# A nanobody interface with a bacterial cytidyltransferase-related enzyme

## The starting interface

The starting design is a nanobody (VHH) set against a largely helical patch of a bacterial cytidyltransferase-related enzyme, possibly one domain of it. All structures and binding effects here are computed rather than measured, and may be mistaken.

Target: MTTAITFGAFDLLHYGHLRLLARMAEMASHVIVGLATDEVIMACGKAAPFYRFEIRQEMLLHTCYVNQVLRHGSAIDGGGRVKIIQEKIDFVQSHQVNLVVMGSDWRGEYDFLKPYCDVCYLERTPDISTTKIKQQLSGAVMAD

Starting nanobody: EVQLVESGGGLVQAGGSLRLSCVASGITISDDALAWYRQPPGNERDWVATIVGEMPSYADSVKGRFTVSRDNAKNTLYLQMNSLEPEDTATYYCWDPERRIWGQGTLVTVSS

Predicted complex (target, then binder):
């Protein structure tokens, strides 16, 4: 069994996300998403996600590509701070992950996982992102 | 505001040693993951080493020669580079993977 993982918010699930997940399913028999919690997304200075964690998880599990979703943002240190990088390492080890797959805009940034598994970067689908969708929707409302 | 400032680069002969420093501000390094990357001239940026808590990890090309460490009192990350080879020539960057913040880099040149 080959297990692959990807990490992200997967907010406003779109065809760029689905293409990435489909390519992962071609490379592995078990596909895991390490899904960022709402708290983690906001702690990075980003706006709150459009869909809360439970909805983003539900949407992912209804694809034919994703076998498992892990709550990414639960590990807490003694100061209450989320240990996001250590949690990625822990997931790779505890789930016997063979391959980490990220979009090419993350190229090199997940290489710290190379001691534990293979790391692969796939070309992004151009002209689509959650940020762009949100901007277009906001622009349409403002234009009316 | 998070800032990472590298120092300690320079020219060194093959077989020599250098210690790089990365001074952090706006974060407390004892609680964070931080990493070293390098960009050889004309090439892509390569991962070198990461420290998460007290657990270091290394790229195969530097394992046994390089040591990542930190001094929490000085809020500083270090990279001790021993047995340097000409292929270690690169600009070395400090990297905060959670915040996706790079330092400005420090150049290391290893002459044969």
């Amino acid at each position: 069994m080959t297990t692959a993982i990807t990490f992200g918010a997967f907010d406003l699930l779109h065809y760029g996300h689905l293409r990435l997940l489909a390519r992962m399913a071609e490379m592995a028999s078990h596909v895991i998403v390490g899904l960022a919690t709402d708290e983690v997304i906001m702690a990075c200075g980003k706006a709150a996600p459009f869909y809360r964690f439970e909805i983003r998880q539900e949407m992912l599990l209804h694809t034919c590509y994703v076998n498992q979703v892990l709550r990414h943002g639960s590990a807490i240190d003694g100061g209450g701070r989320v240990k996001i990088i250590q949690e990625k390492i822990d997931f790779v080890q505890s789930h016997q992950v063979n391959l980490v797959v990220m979009g090419s805009d993350w190229r090199g940034e997940y290489d710290f996982l190379k001691p534990y598994c293979d790391v692969c970067y796939l070309e992004r689908t151009p002209d689509i992102s959650t940020t762009k969708i949100k901007q277009q929707l906001s622009g349409a409302v403002m234009a009316d | 505001e998070v800032q990472l400032v590298e120092s300690g680069g320079g020219l060194v002969q093959a077989g020599g040693s250098l210690r790089l420093s990365c001074v952090a501000s706006g974060i407390t390094i004892s609680d964070d993951a931080l990493a070293w990357y390098r960009q050889p001239p004309g090439n892509e940026r390569d991962w070198v080493a990461t420290i998460v808590g007290e657990m270091p990890s290394y790229a195969d090309s530097v394992k046994g020669r390089f040591t990542v460490s930190r001094d929490n009192a000085k809020n500083t990350l270090y990279l001790q580079m021993n047995s340097l080879e000409p292929e270690d020539t690169a600009t070395y960057y400090c990297w905060d993977p959670e915040r996706r913040i790079w330092g400005q880099g420090t150049l290391v040149t290893v002459s044969s």

Numbering is sequential along each chain, without an antibody scheme. The nanobody's Asp32 (CDR1) and Glu98 (CDR3) form salt bridges with target Arg81, while Ala33 and Pro97 rest on target Ile85. In CDR2, Thr50 meets target Phe112 and Val52 meets target Gln86. From the framework, Trp47 covers target Asp111, Phe112 and Pro115, and Tyr37 hydrogen-bonds to the backbone of target Gly108. CDR3's Trp95 and Arg100 both reach target Glu109.

Each variant alters the working design, the best nanobody so far, and is compared with it.

## The loops facing target Gln86, Arg81 and Glu109

Val52Asp, in CDR2, is predicted to be severely damaging. Valine lies against target Gln86, whereas aspartate also reaches target Lys83 and Ile85 and hydrogen-bonds to the Gln86 backbone. These added contacts may not repay the cost of stripping water from a carboxylate.

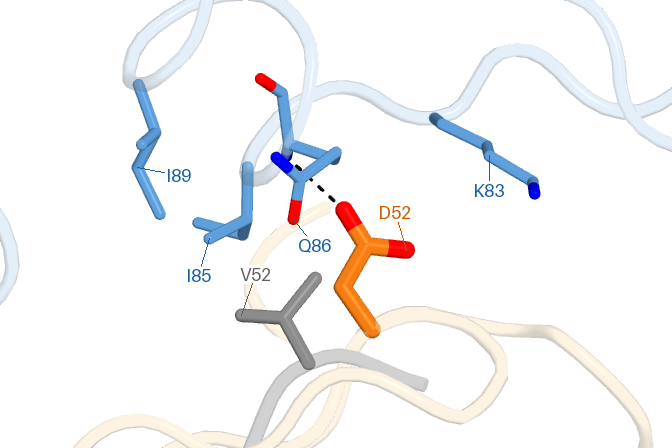
Val52Asp beside target Lys83, Ile85, Gln86 and Ile89, with the old side chain gray, the new one orange and target residues blue. These views use one predicted model apiece and draw its polar contacts as dashes; the text counts only contacts that most of the models share.

With Arg99Lys, in CDR3, computed binding goes down sharply. Arginine sits near the like charge of target Arg81, and lysine, still positive, only grazes it. The contacts do not explain so large a loss.

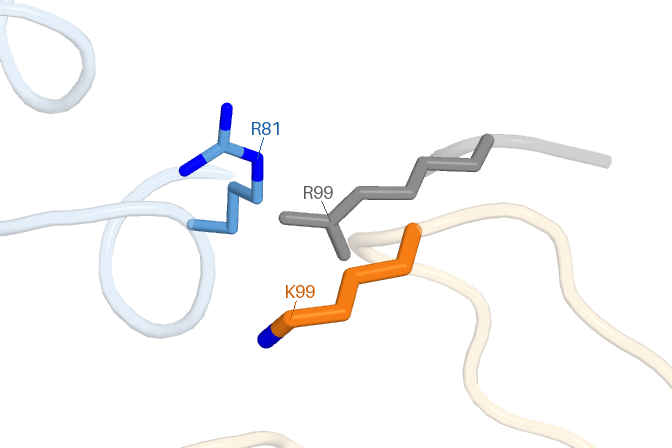
Arg99Lys near target Arg81.

Thr28Asp/Val52Ile/Arg100Gln comes out far behind in the prediction, with no reliable binding pose. Thr28, in CDR1, has no steady contact, and isoleucine enlarges Val52. Arg100 normally hydrogen-bonds to the backbone of target Asp105, lies on Trp106 and pairs with Glu109. Neutral glutamine cannot keep that salt bridge, one possible cause.

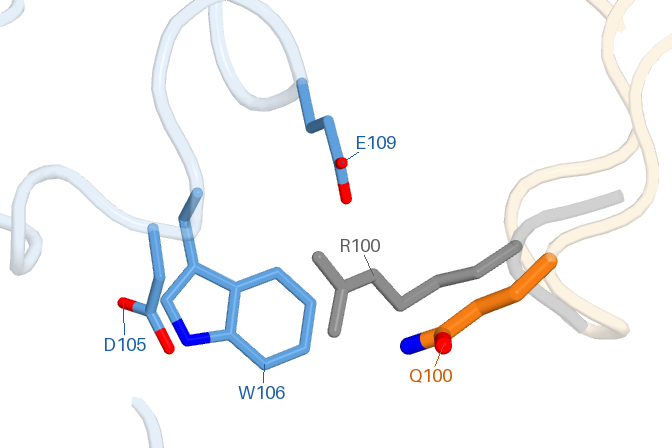
Arg100Gln, overlaid on the earlier design's pose, with target Asp105, Trp106 and Glu109.

Pro97His/Glu98Leu/Arg100Met is a much poorer predicted binder, and its placement is uncertain. It removes the CDR3 charges that pair with target Arg81 and Glu109 and replaces the proline on target Ile85. Their separate effects are unknown.

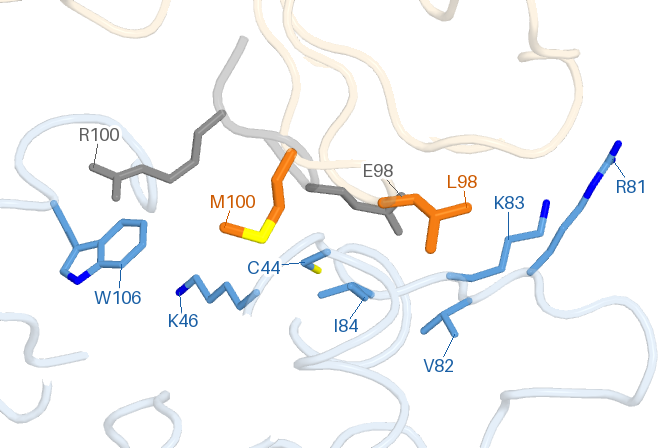
Glu98Leu and Arg100Met with target Cys44, Arg81, Ile84 and Trp106.

Asp31Leu/Ser57Ala/Arg100Tyr is markedly inferior by the score and also lacks a dependable pose. In the working design, Asp31 touches target Arg81 close to the like-charged Asp77, and Ser57 skims target Phe112, Pro115 and Tyr116. Any relief of repulsion at position 31 may be outweighed by losing Arg100's charge.

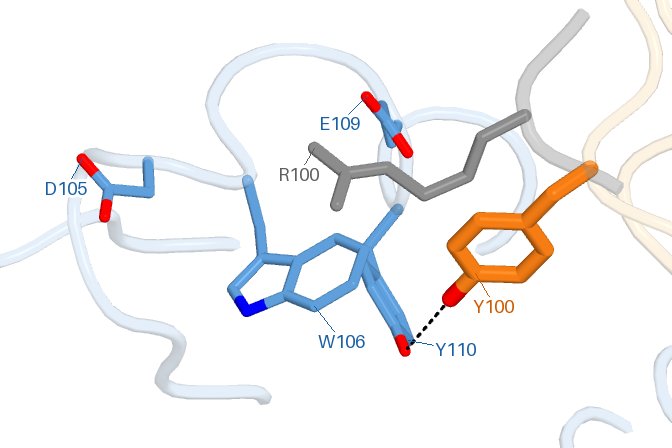
Arg100Tyr among target Asp105, Trp106, Glu109 and Tyr110.

## The surface around target Glu109, Ile85 and Phe112

Trp95Phe, in CDR3, is predicted to be advantageous and joins the working design. Both aromatic rings lie against target Glu109. The smaller one may fit more easily, although the unchanged contact offers no clear reason.

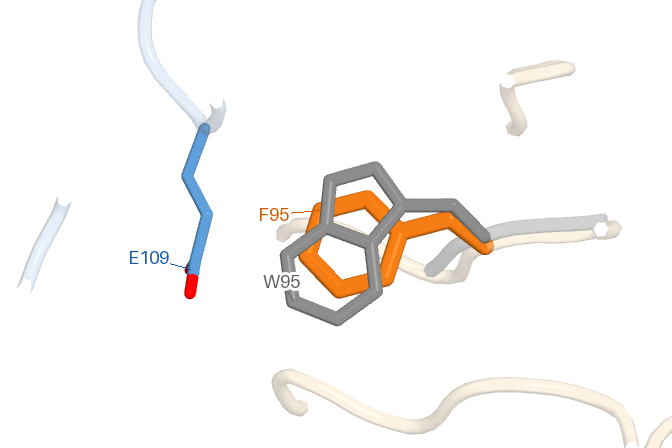
Trp95Phe against target Glu109.

For Asp32Trp/Val52Arg/Glu98Phe, computed binding goes down steeply and no pose is trustworthy. Asp32 loses the charge that pairs with target Arg81, a long cation replaces the valine at target Gln86, and a ring replaces the glutamate now resting on target Ile84 and Ile85. Lost pairing or crowding could be responsible.

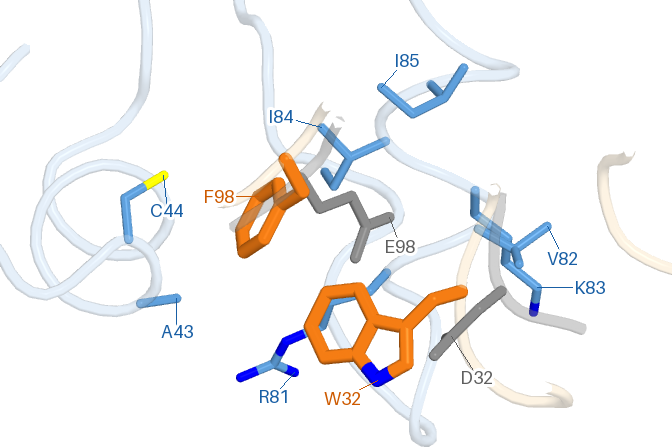
Glu98Phe and Asp32Trp with target Cys44, Arg81, Ile84 and Ile85.

Gly53Asn/Ser57Thr/Pro97Leu comes out ahead in the prediction and becomes the working design. In CDR2, Asn53 hydrogen-bonds to target Gln86 where glycine had no steady contact, and Thr57 settles on target Pro115, which serine only brushed. Leu97 keeps proline's contact with target Ile85 and extends to Phe112. Meanwhile, Val52 gains target Ile89, and Glu98 stops packing against target Ile84. Fuller coverage of nonpolar surface plausibly helps, but no substitution can be credited alone.

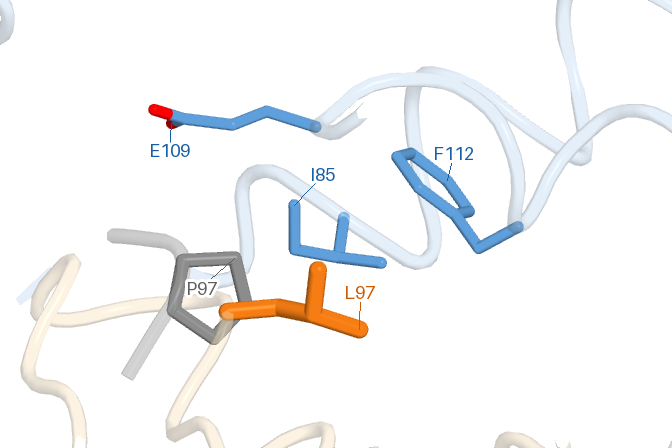
Pro97Leu with target Ile85, Glu109 and Phe112.

Asp31Ser/Thr57Asn/Leu97Asn is predicted to be strongly damaging. Ser31 preserves a hydrogen bond from the nanobody backbone to target Lys83, and Asn57 stays on target Pro115 while adding a hydrogen bond to Tyr116. Asn97 retains target Ile85 but loses Phe112. A polar amide probably suits this hydrophobic spot less than leucine does.

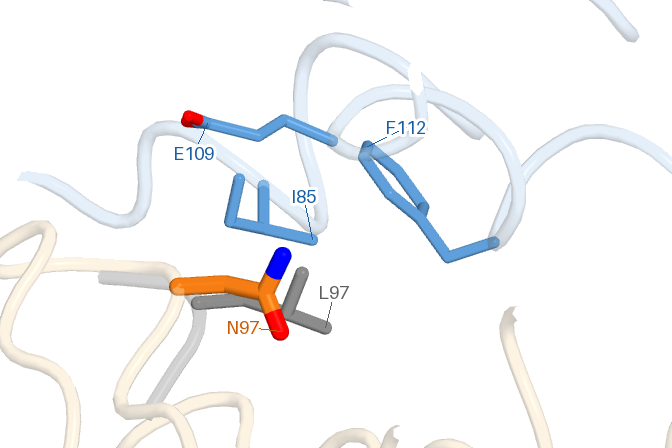
Leu97Asn with target Ile85, Glu109 and Phe112.

Thr50Phe/Val52Gln/Thr57Ile is far inferior by the score, and the complex is not modelled with confidence. The original CDR2 residues meet target Phe112, Gln86 with Ile89, and Pro115, respectively. Every replacement is larger, so the loop may no longer fit.

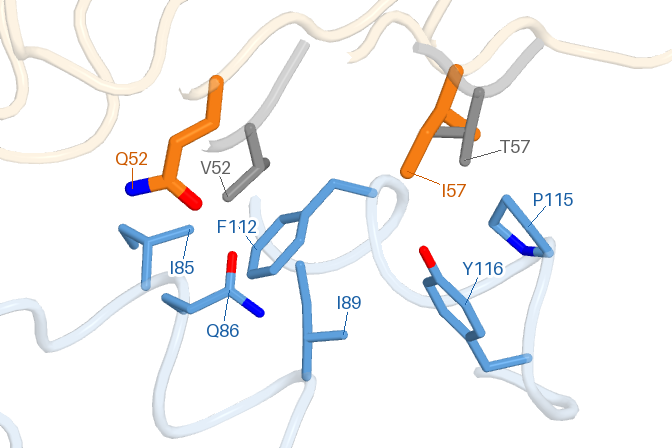
Thr57Ile and Val52Gln with target Gln86, Ile89, Phe112 and Pro115.

## CDR3 and its neighbouring loops

Arg100Met is a poorer predicted binder. Methionine keeps the contact with target Trp106 but gives up both packing and the salt bridge with Glu109, while the nanobody's Arg99 comes to rest on target Arg81. This isolated substitution suggests that position 100 needs positive charge as well as length.

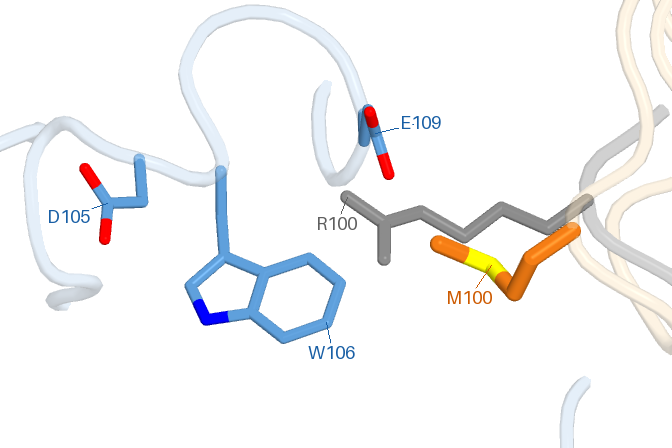
Arg100Met with target Asp105, Trp106 and Glu109.

Val52Thr/Glu98Val/Arg100Tyr falls far behind in the prediction. Thr52 hydrogen-bonds to target Gln86 and trades Ile89 for Val82. Val98 touches target Arg81 and Ile85 but lacks glutamate's hydrogen bond to the Ile84 backbone. Tyr100 stays on target Trp106 and hydrogen-bonds to Tyr110, without the Glu109 salt bridge. CDR1 gains contacts with target Arg81 and Val82, yet Asp32's salt bridge, Asn53's hydrogen bond and Thr57's packing disappear. The nanobody appears to shift, and the new contacts do not seem to compensate.

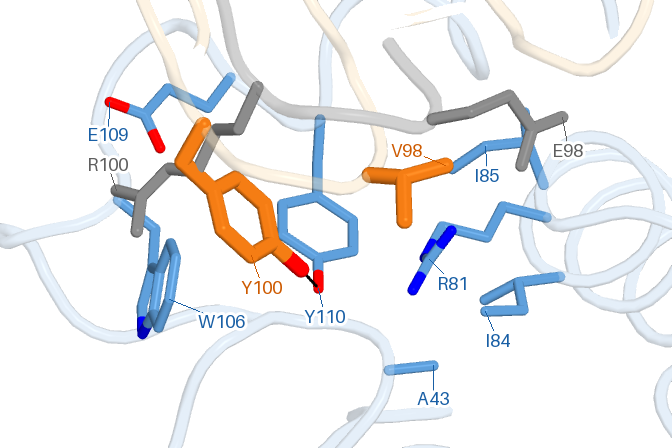
Glu98Val and Arg100Tyr with target Arg81, Ile85, Trp106, Glu109 and Tyr110.

Asp32Thr/Glu98Pro/Arg100Ile drives computed binding far down and leaves the pose unresolved. It removes the charges that pair with target Arg81 and Glu109. Proline also cannot reproduce Glu98's hydrogen bond to target Ile84 and may distort CDR3.

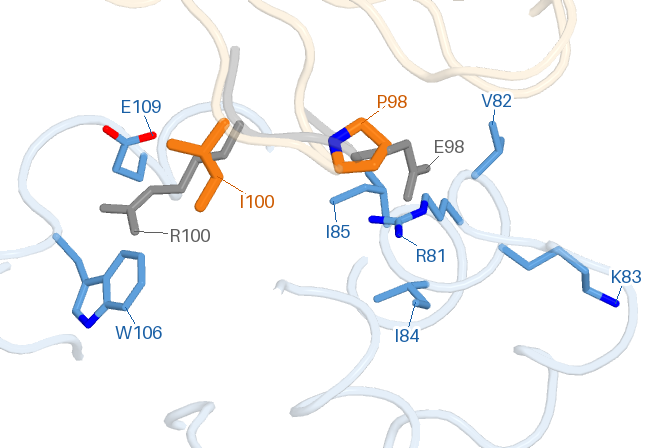
Glu98Pro and Arg100Ile with target Arg81, Ile84, Ile85, Trp106 and Glu109.

Thr50Ile/Val52Leu/Arg99Asp is inferior by the score. Ile50 maintains the contact with target Phe112, while Leu52 keeps target Gln86 but loses Ile89. Asp99 removes the like charge near target Arg81, but scarcely reaches it and forms no salt bridge. Poorer fit at position 52 is a possible explanation.

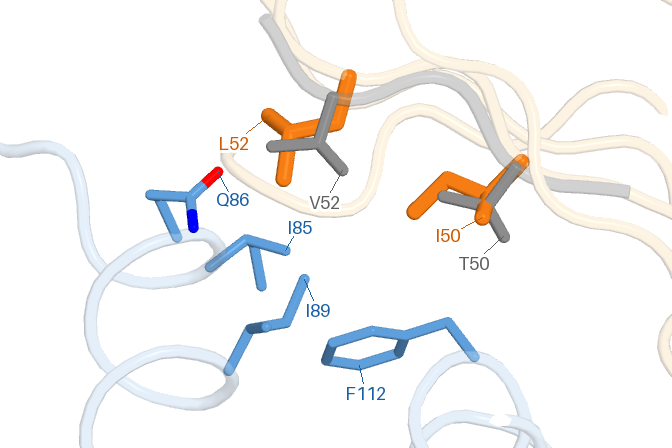
Val52Leu and Thr50Ile with target Ile85, Gln86, Ile89 and Phe112.

Val52Thr/Leu97Val/Arg100Val is a far poorer predicted binder, with no credible placement. Threonine brings a hydroxyl to the site by target Ile89. The shorter valines may fail to span target Ile85 and Phe112 from position 97, and cannot pair with target Glu109 from position 100.

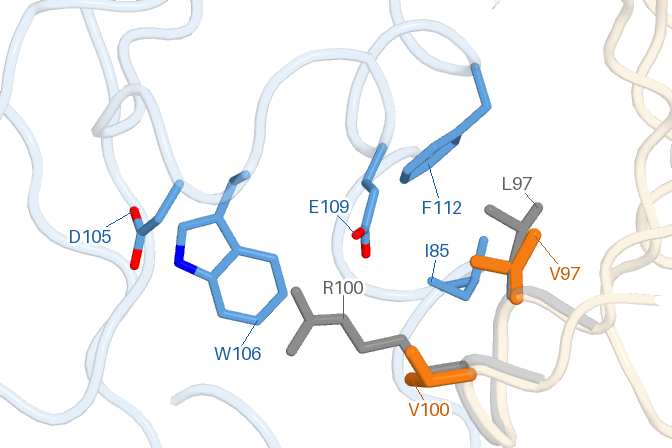
Arg100Val and Leu97Val, overlaid on the earlier design's pose, with target Ile85, Trp106, Glu109 and Phe112.

With Thr28Asp/Glu98Tyr/Arg99Leu, computed binding goes up, and the substitutions are kept. Tyr98 gives up glutamate's hydrogen bond but spreads across target Cys44, Arg81, Ile84 and Ile85. Leu99 lies against target Arg81 without arginine's like charge, while Asp28 only just reaches that residue, where threonine had no steady contact. The nanobody's Asp32 adds packing on target Arg81, and Asp31 gains a backbone-to-backbone hydrogen bond with target Val82. Broader packing and reduced repulsion may both contribute, though their shares are unknown.

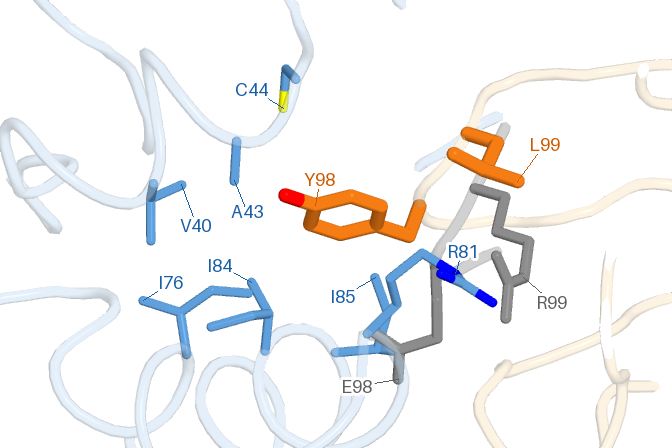
Glu98Tyr and Arg99Leu with target Cys44, Ile76, Arg81, Ile84 and Ile85.

## The resulting interface

The best design overall carries Thr28Asp/Gly53Asn/Ser57Thr/Trp95Phe/Pro97Leu/Glu98Tyr/Arg99Leu. It is a far better predicted binder than the start, with a confidently modelled interface, although Asn53's hydrogen bond is no longer among its steady contacts.

Final nanobody: EVQLVESGGGLVQAGGSLRLSCVASGIDISDDALAWYRQPPGNERDWVATIVNEMPTYADSVKGRFTVSRDNAKNTLYLQMNSLEPEDTATYYCFDLYLRIWGQGTLVTVSS

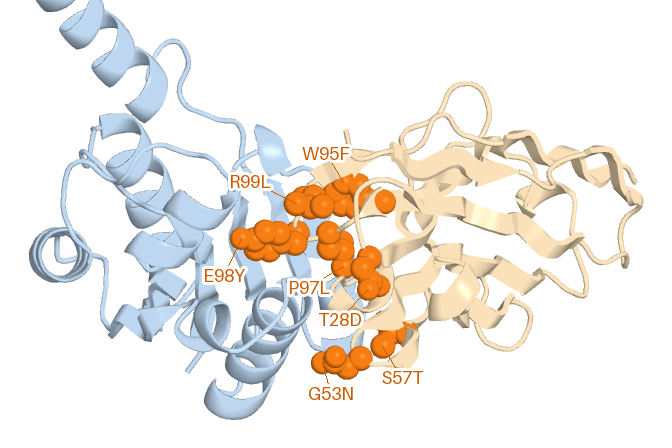
The whole final complex, with the target pale blue, the nanobody pale orange and side chains that differ from the start as orange spheres.

## What the target asks of a binder

The predictions favor nonpolar packing flanked by salt bridges. On the nanobody, they keep acidic Asp32 opposite target Arg81 and long, basic Arg100 across target Trp106 and Glu109. Between these, they favor phenylalanine over tryptophan at 95 and compact valine at 52, against target Gln86 and Ile89.

As parts of combined changes, they also favor leucine at 97 spanning target Ile85 and Phe112, tyrosine at 98 by target Cys44 and Ile84, leucine at 99 on target Arg81, and threonine at 57 on target Pro115. Thr50 remains on target Phe112. Ala33, Tyr37 and Trp47 contact the target from start to finish, but no variant tests them.

The predictions argue most directly against aspartate at 52, lysine at 99 and removing the charge at 100. Less directly, they discourage losing the acid at 32, placing a polar residue at 97 or enlarging several CDR2 side chains together. An added hydrogen bond does not by itself ensure better predicted binding.